# Designing an antibody Fv against ribonuclease P protein

The target is the ribonuclease P protein component from Gammaproteobacteria: MTSYTFTRELRLLTPAQFKSVFAKPIKASSAEITLLAIPNSEQHPRIGLTVAKRFVKKAHQRNRIKRIIRDNFRLHQHELPPVDIVVLVRNGVVEMENAELHKLVEKLWRKLTRRYNG

The starting Fv, numbered sequentially along each chain: VH: DVKLVESGGGLVKLGGSLKLSCAASGFTFKDFYMSWVRQTPEKRLELVAVITGTGWFKYYPDTVKGRFTISRDNAQNTLYLQMSSLKSEDTALYYCAREKKNERGIFDYWGQGTTLTVSS VL: DVVMTQTPLSLPVSLGDQASISCRSSQSLVSSSGNNSLHWYLQKPGQSPKLLIYKASNRASGVPDRFSGSGSGTDFTLKISRVEAEDLGVYFCSQSLQVQVTFGGGTKLEIK

Folding the sequences together gives this model.
Amino acid sequence: MTSYTFTRELRLLTPAQFKSVFAKPIKASSAEITLLAIPNSEQHPRIGLTVAKRFVKKAHQRNRIKRIIRDNFRLHQHELPPVDIVVLVRNGVVEMENAELHKLVEKLWRKLTRRYNG
Amino acid sequence: DVKLVESGGGLVKLGGSLKLSCAASGFTFKDFYMSWVRQTPEKRLELVAVITGTGWFKYYPDTVKGRFTISRDNAQNTLYLQMSSLKSEDTALYYCAREKKNERGIFDYWGQGTTLTVSS
Amino acid sequence: DVVMTQTPLSLPVSLGDQASISCRSSQSLVSSSGNNSLHWYLQKPGQSPKLLIYKASNRASGVPDRFSGSGSGTDFTLKISRVEAEDLGVYFCSQSLQVQVTFGGGTKLEIK
């Protein structure tokens, strides 16, 4: 039985892990969201979420955006390459409906996955 | 009981094409990563291709990248390997292999294999 | 590419002997979560490979306890405490640290 739980192992936890992603990342982006990623030495992808207050002012919106991205990642974790992903958002993301945001994130996971196989 | 049955092997000329199939049964096929692994005449084992459950991610070593395509039909419980621009070094016994659940790169079931011979 | 080197290439034994097979990798196989991404397969004569040991020391389902795996980092060992006729064949180690899984060249366990 396949597990879709968002376990601690799926998270970027340390500043060093984040710093590694920013050095020379694979990039997949839209106007609203940028994914940065590097290959990792795990058996699965990992995700680090940042939703900056300067781009998303209201706390409930930051929490909504984080939840949607995290849930979408969790549900697709087994279709992704073994990469460490940092998610960056811009203010345009606030205006997106939940279903629209889910579709955008799914499109970006797939774009990232195509670009991984260099 | 898990069963993997490869078919489609044969004799092909240099530069030719061939498509392998693997019929899967005894498990929920869509939930498992699947791989092709080949065994050369020298008996060495080599990964050929990997595909995730719904096929978003596929991986190929450089030796076959651009020439081989892994695919799956989850409605028919079938794995495929489309091979083109075949070289003599592609001569091998090709196994369909299932990856252990939640353990990428660990092959817990293997088929009996189907033989590809590439001739000049 | 991670190179996997097995020794010996051939291991002649008598039934009931203890057997030991070595696998060395060109780089550490320890993941960032602390697991050793090293696995062992047995290919019996005329058969396809079967998983014996995964993550260095975990026996696959149905594998007798006379098989044990040990090691960490770059050096790994498979031991068979008392060799039986069904244990004969070629043993392969493999690594899955990288998405490009690679295998050792094999060790043939055979009767003297």

All structures and binding outcomes here are predicted rather than measured.

## Around target His78 and Glu79

What does heavy p.Tyr33Ile + light p.Ser37Tyr + light p.Ser96Leu do, given that Tyr33 packs against target His78 and hydrogen-bonds to its backbone, while both serines meet target Gln43?

Predicted binding is about unchanged, so the starting design remains the template for further mutations. Ile33 only grazes His78, but both new light-chain residues rest against Gln43, perhaps compensating.

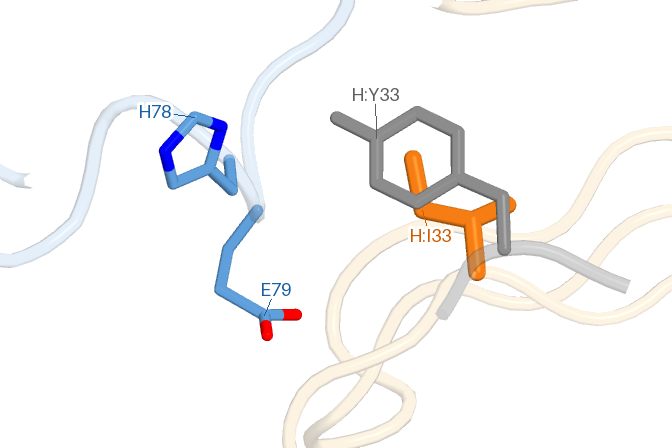
Heavy p.Tyr33Ile, with the old side chain gray, the new one orange, and target His78 and Glu79 blue. Throughout, dashed lines are the polar contacts of just the one model drawn; the description keeps to bonds found in a majority of the models.

Heavy Asp31 grazes target Thr2, and heavy Tyr33 and Thr52 hydrogen-bond to target His78 and Glu79, respectively. How does heavy p.Asp31Asn + p.Tyr33Trp + p.Thr52Arg fare?

It is far less likely to bind, by the model. No reliable pose emerges, so crowding by the larger side chains is only a guess.

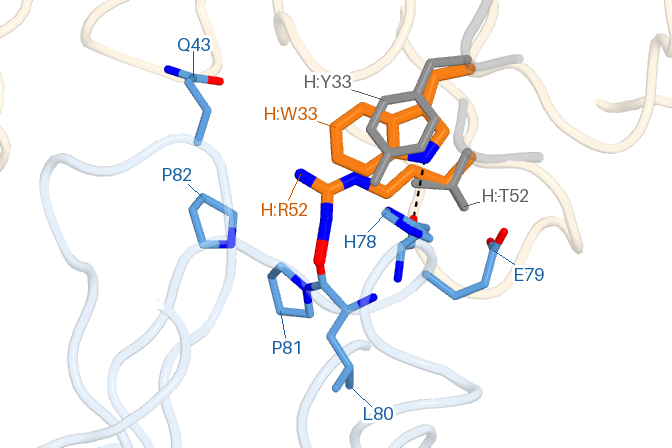
Heavy p.Thr52Arg + p.Tyr33Trp near target His78, Glu79 and Leu80.

What about heavy p.Arg104Ser + light p.Ser31Lys + light p.Ser37Leu? Arg104 hydrogen-bonds to the target backbone at Gln43, Gln77 and Leu80, while the serines skim target Ser41 to Gln43.

The predicted loss is large, and the pose is uncertain. Serine is probably too short to replace arginine's bonds, though the other mutations may contribute.

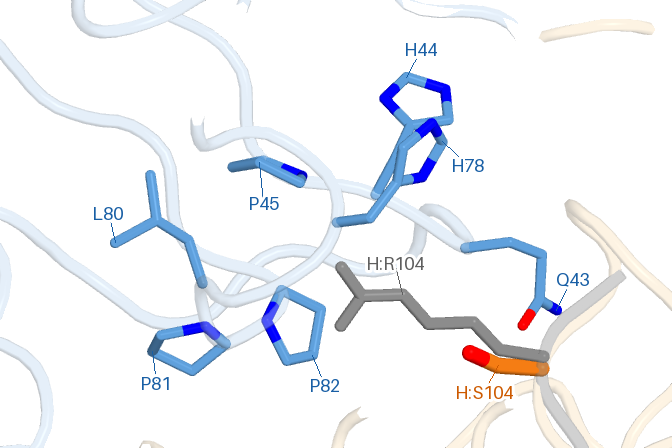
Heavy p.Arg104Ser laid onto the template's pose, near target Gln43, His78 and Leu80.

Heavy Thr52, Thr54 and Gly55 all hydrogen-bond to target Glu79. What follows from heavy p.Thr52Ser + p.Thr54Lys + p.Gly55Ser?

A predicted gain makes this candidate the template. Ser52 and the Lys54 backbone still bond to Glu79, while Ser55 hardly reaches it. The contacts do not explain the gain, though lysine's positive charge may suit the nearby glutamate.

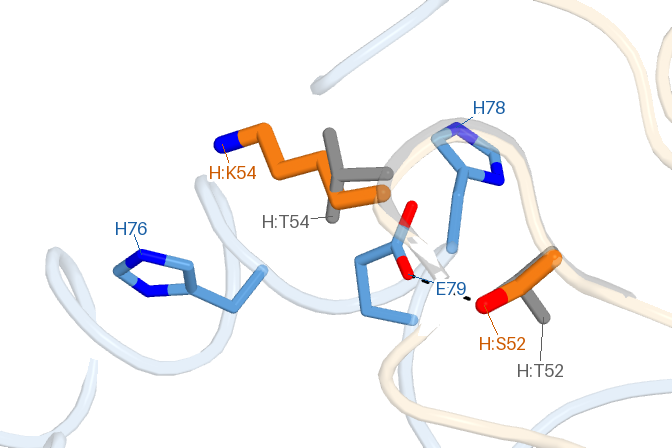
Heavy p.Thr52Ser + p.Thr54Lys with target His76, His78 and Glu79.

## The heavy loops and the target's N-terminus

How does heavy p.Tyr33Phe + heavy p.Asn102Asp + light p.Ala56Gly compare? Tyr33 holds target His78, Asn102 brushes that residue and the target's N-terminus, and Ala56 makes no steady contact.

By the model, binding becomes much less likely. Asp102 gains a hydrogen bond to the backbone of target Ser3. Phe33 keeps its packing but lacks the hydroxyl that bonds to His78, a plausible cost.

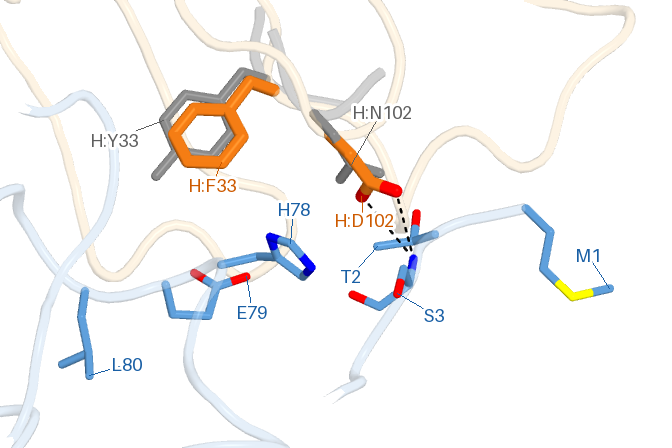
Heavy p.Asn102Asp + p.Tyr33Phe beside target Thr2, Ser3 and His78.

In this template, heavy Asp31 skims target Thr2, and heavy Arg104 bonds to the target backbone at His78 and Leu80. What comes of heavy p.Asp31Ala + p.Arg104Ala?

A large predicted loss follows. The Ala31 backbone bonds to Thr2, but Ala104 merely brushes target Gln43. Losing arginine's reach and hydrogen-bond donors is the likelier cause.

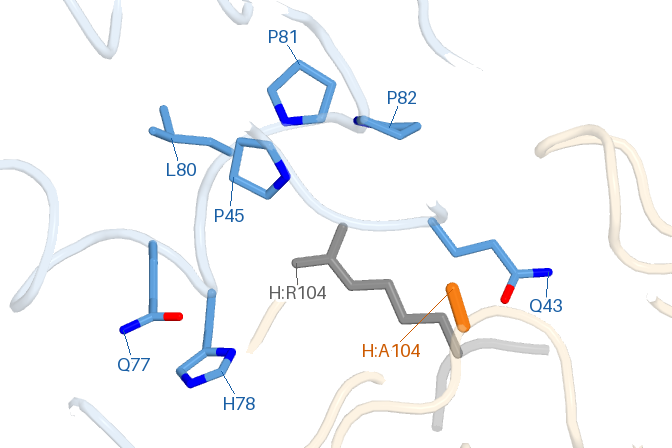
Heavy p.Arg104Ala near target Gln43, Gln77, His78 and Leu80.

Where does heavy p.Gly53Asp + heavy p.Phe57Ala + light p.Leu97Tyr lead? The Gly53 backbone bonds to target Glu79, Phe57 lies against target Pro81, Thr113 and Tyr116, and Leu97 grazes target Ser41 and Gln43.

The model finds this candidate far less likely to bind and cannot place it reliably. Aspartate may repel Glu79, and alanine would give up the ring's packing.

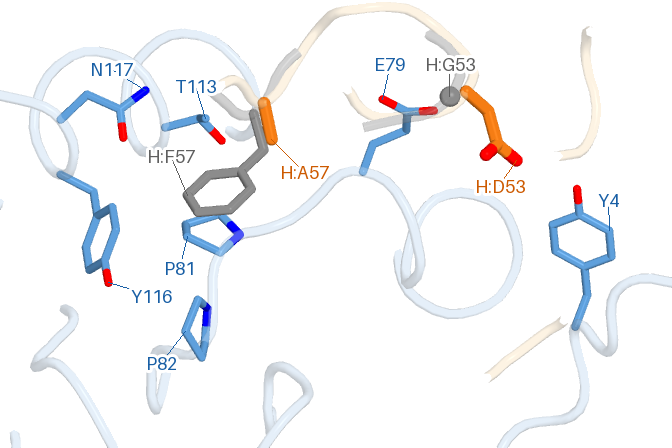
Heavy p.Phe57Ala + p.Gly53Asp with target Glu79, Pro81, Thr113 and Tyr116.

And heavy p.Gly53Leu + p.Asn102Asp, where Gly53 offers only its backbone to target Glu79 and Asn102 lightly touches the target's N-terminus and His78?

This candidate is more likely to bind, by the model, and becomes the template. Leu53 keeps the backbone bond and adds packing against His78, while Asp102 meets target Thr2 and bonds to the Ser3 backbone. Either could help, and Asp102 now seems an unlikely cause of the earlier loss.

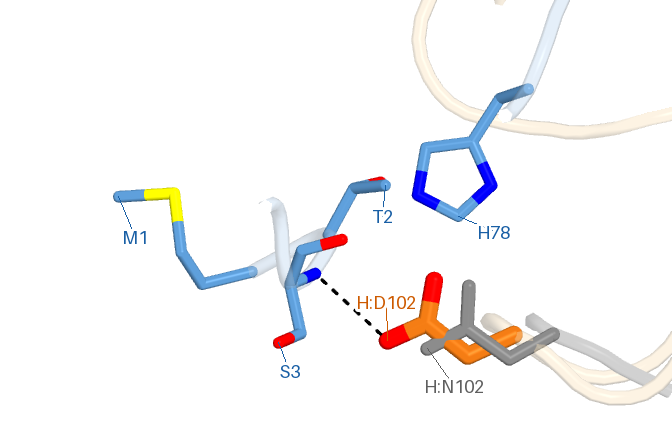
Heavy p.Asn102Asp beside target Met1, Thr2, Ser3 and His78.

## Around target His78 and Pro82

Heavy Tyr33 still bonds to target His78, light Ser37 has no steady partner, and light Val99 rests on target Pro82. What does heavy p.Tyr33Phe + light p.Ser37Tyr + light p.Val99Pro bring?

It brings a predicted loss. Tyr37 packs against target Gln43 and Pro99 stays on Pro82, but Phe33 cannot make the His78 hydrogen bond, which may outweigh the added packing.

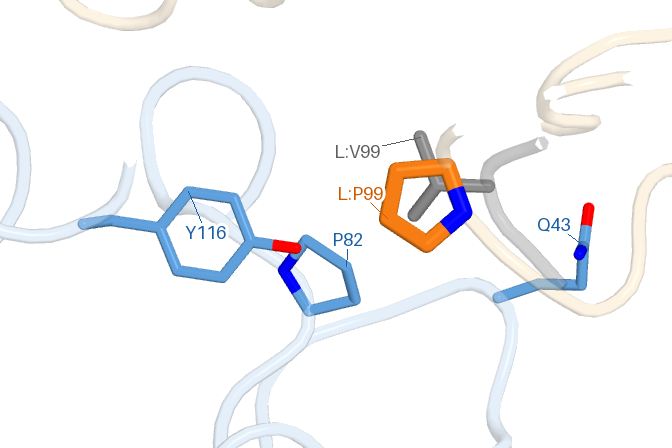
Light p.Val99Pro near target Gln43, Pro82 and Tyr116.

How about heavy p.Tyr33Phe + heavy p.Lys101Ala + light p.Ala56Gly, with Tyr33 on target His78, Lys101 along target Met1 and Thr2, and Ala56 lacking a stable contact?

Binding is much less likely, by the model. The His78 bond disappears again, and Ala101 reaches only Met1. Both could matter, but neither is tested alone.

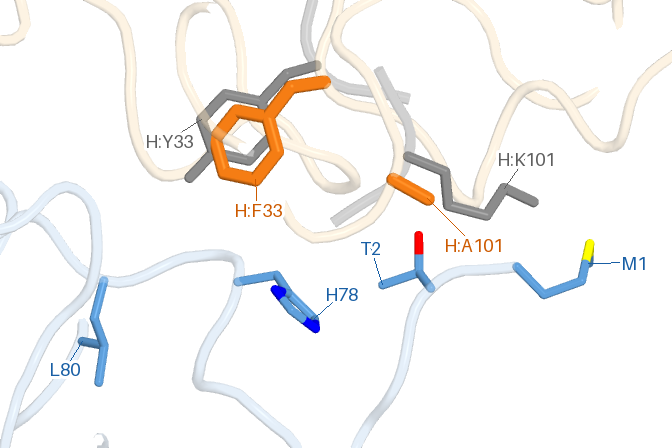
Heavy p.Lys101Ala + p.Tyr33Phe with target Met1, Thr2 and His78.

Heavy Phe57 covers target Pro81, Pro82 and Tyr116, while light Ser31 grazes target Glu42 and light Ser32 hydrogen-bonds to it. What happens with heavy p.Phe57Arg + light p.Ser31Thr + light p.Ser32Thr?

The result is a large predicted loss, without a dependable pose. A charged side chain probably suits this largely nonpolar patch poorly, although the threonines could also interfere.

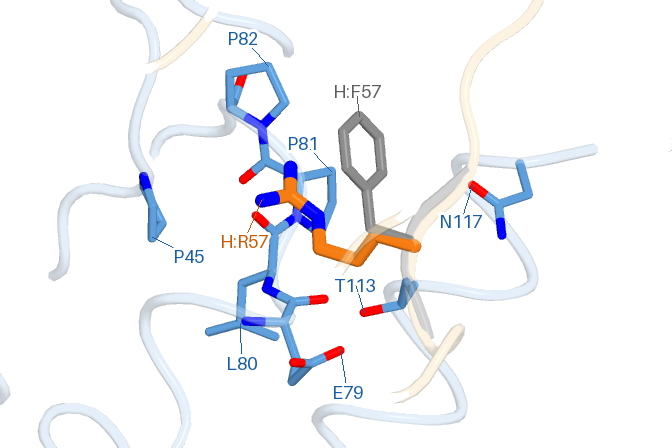
Heavy p.Phe57Arg laid onto the template's pose, near target Pro81, Pro82 and Thr113.

What is the effect of heavy p.Asp31Asn + heavy p.Tyr33Arg + light p.Val99Ile, at positions touching target Thr2, His78 and Pro82, respectively?

The model makes binding far less likely. Asn31 keeps the backbone bond to Thr2, but Arg33 leaves His78 to bond with target Gln43, and Ile99 slips off Pro82. Heavy Arg104 also loses its bond to target Leu80, suggesting a wider disturbance.

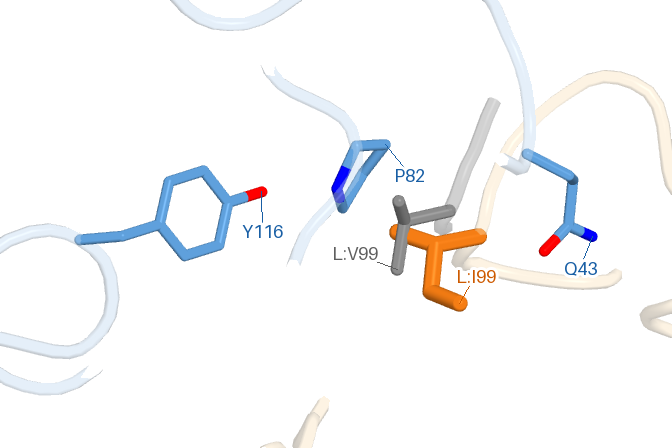
Light p.Val99Ile beside target Gln43, Pro82 and Tyr116.

## At target Glu79 and Glu42

How does heavy p.Leu53Asn + heavy p.Trp56Glu + light p.Val99Tyr do? Leu53 contacts target His78 and Glu79, Trp56 spans target His76, Glu79, Glu106 and Arg110, and Val99 sits on target Pro82.

The predicted loss is large. Tyr99 stays on Pro82, but Asn53 gives up the His78 packing, and Glu56 covers less surface while placing a negative charge beside Glu79. Repulsion and lost packing are likely contributors.

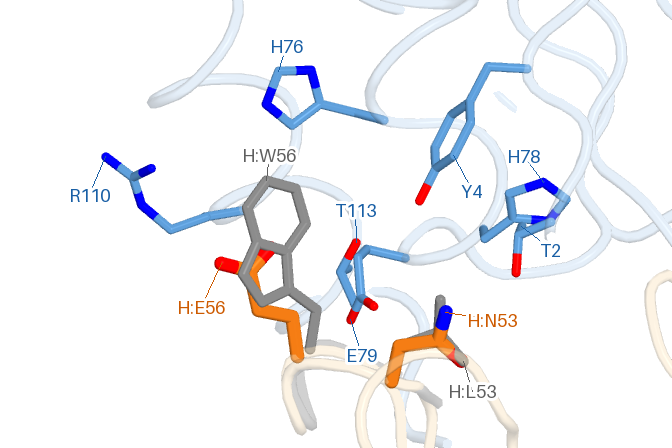
Heavy p.Trp56Glu + p.Leu53Asn with target His76, His78, Glu79 and Arg110.

Light Ser31 skims target Glu42, light Ser37 has no steady contact, and light Val99 lies on target Pro82. What does light p.Ser31Asn + p.Ser37Tyr + p.Val99Pro yield?

It yields a predicted gain and becomes the template. Asn31 bonds to the Glu42 backbone, Tyr37 packs against target Gln43, and Pro99 keeps the Pro82 contact. The latter two mutations also appear in a losing candidate with heavy p.Tyr33Phe, so keeping Tyr33, adding Asn31, or both appears to make the difference.

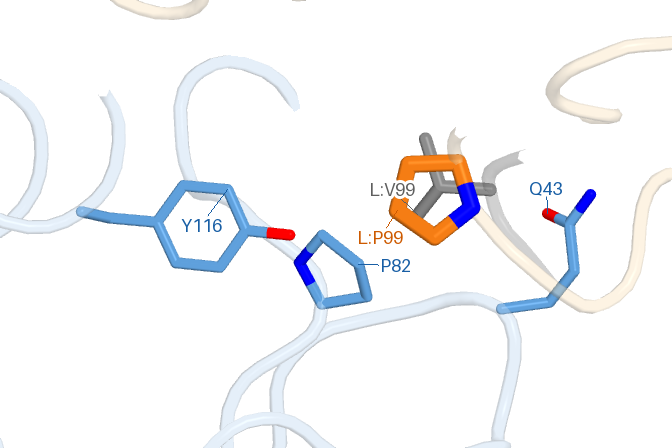
Light p.Val99Pro with target Gln43, Pro82 and Tyr116.

## The whole interface

The best design carries heavy p.Thr52Ser + p.Gly53Leu + p.Thr54Lys + p.Gly55Ser + p.Asn102Asp and light p.Ser31Asn + p.Ser37Tyr + p.Val99Pro. By the model, it is far more likely to bind than the starting Fv, and its interface is confidently predicted.

Its sequence: VH: DVKLVESGGGLVKLGGSLKLSCAASGFTFKDFYMSWVRQTPEKRLELVAVISLKSWFKYYPDTVKGRFTISRDNAQNTLYLQMSSLKSEDTALYYCAREKKDERGIFDYWGQGTTLTVSS VL: DVVMTQTPLSLPVSLGDQASISCRSSQSLVNSSGNNYLHWYLQKPGQSPKLLIYKASNRASGVPDRFSGSGSGTDFTLKISRVEAEDLGVYFCSQSLQPQVTFGGGTKLEIK

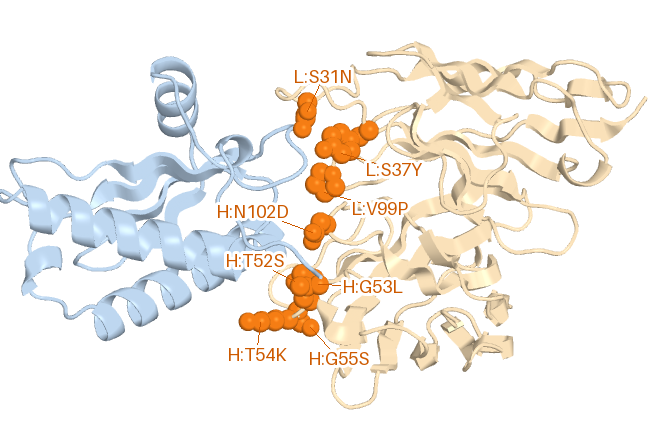
The final complex, with the target pale blue, the binder pale orange and the mutated side chains as orange spheres.

The predictions favor a heavy chain that keeps Tyr33, with its ring and hydroxyl on target His78, and Arg104, reaching the target backbone at Gln77 and Leu80. They favor aromatics at heavy 56 and 57, covering target Trp109 and Arg110, and Pro81 and Tyr116, respectively. Target Glu79 suits a small hydroxyl side chain at heavy 52 and backbone donors from that loop, while heavy Lys101 and Asp102 fit the target's N-terminus.

On the light chain, they favor polar Asn31 and Ser32 at target Glu42, aromatic Tyr37 at target Gln43, and compact Pro99 at target Pro82.

They disfavor acidic side chains near target Glu79, shortening heavy Arg104, and removing the heavy Tyr33 hydroxyl or the rings at heavy 56 and 57. Because every candidate combines mutations, each single-position preference remains an inference.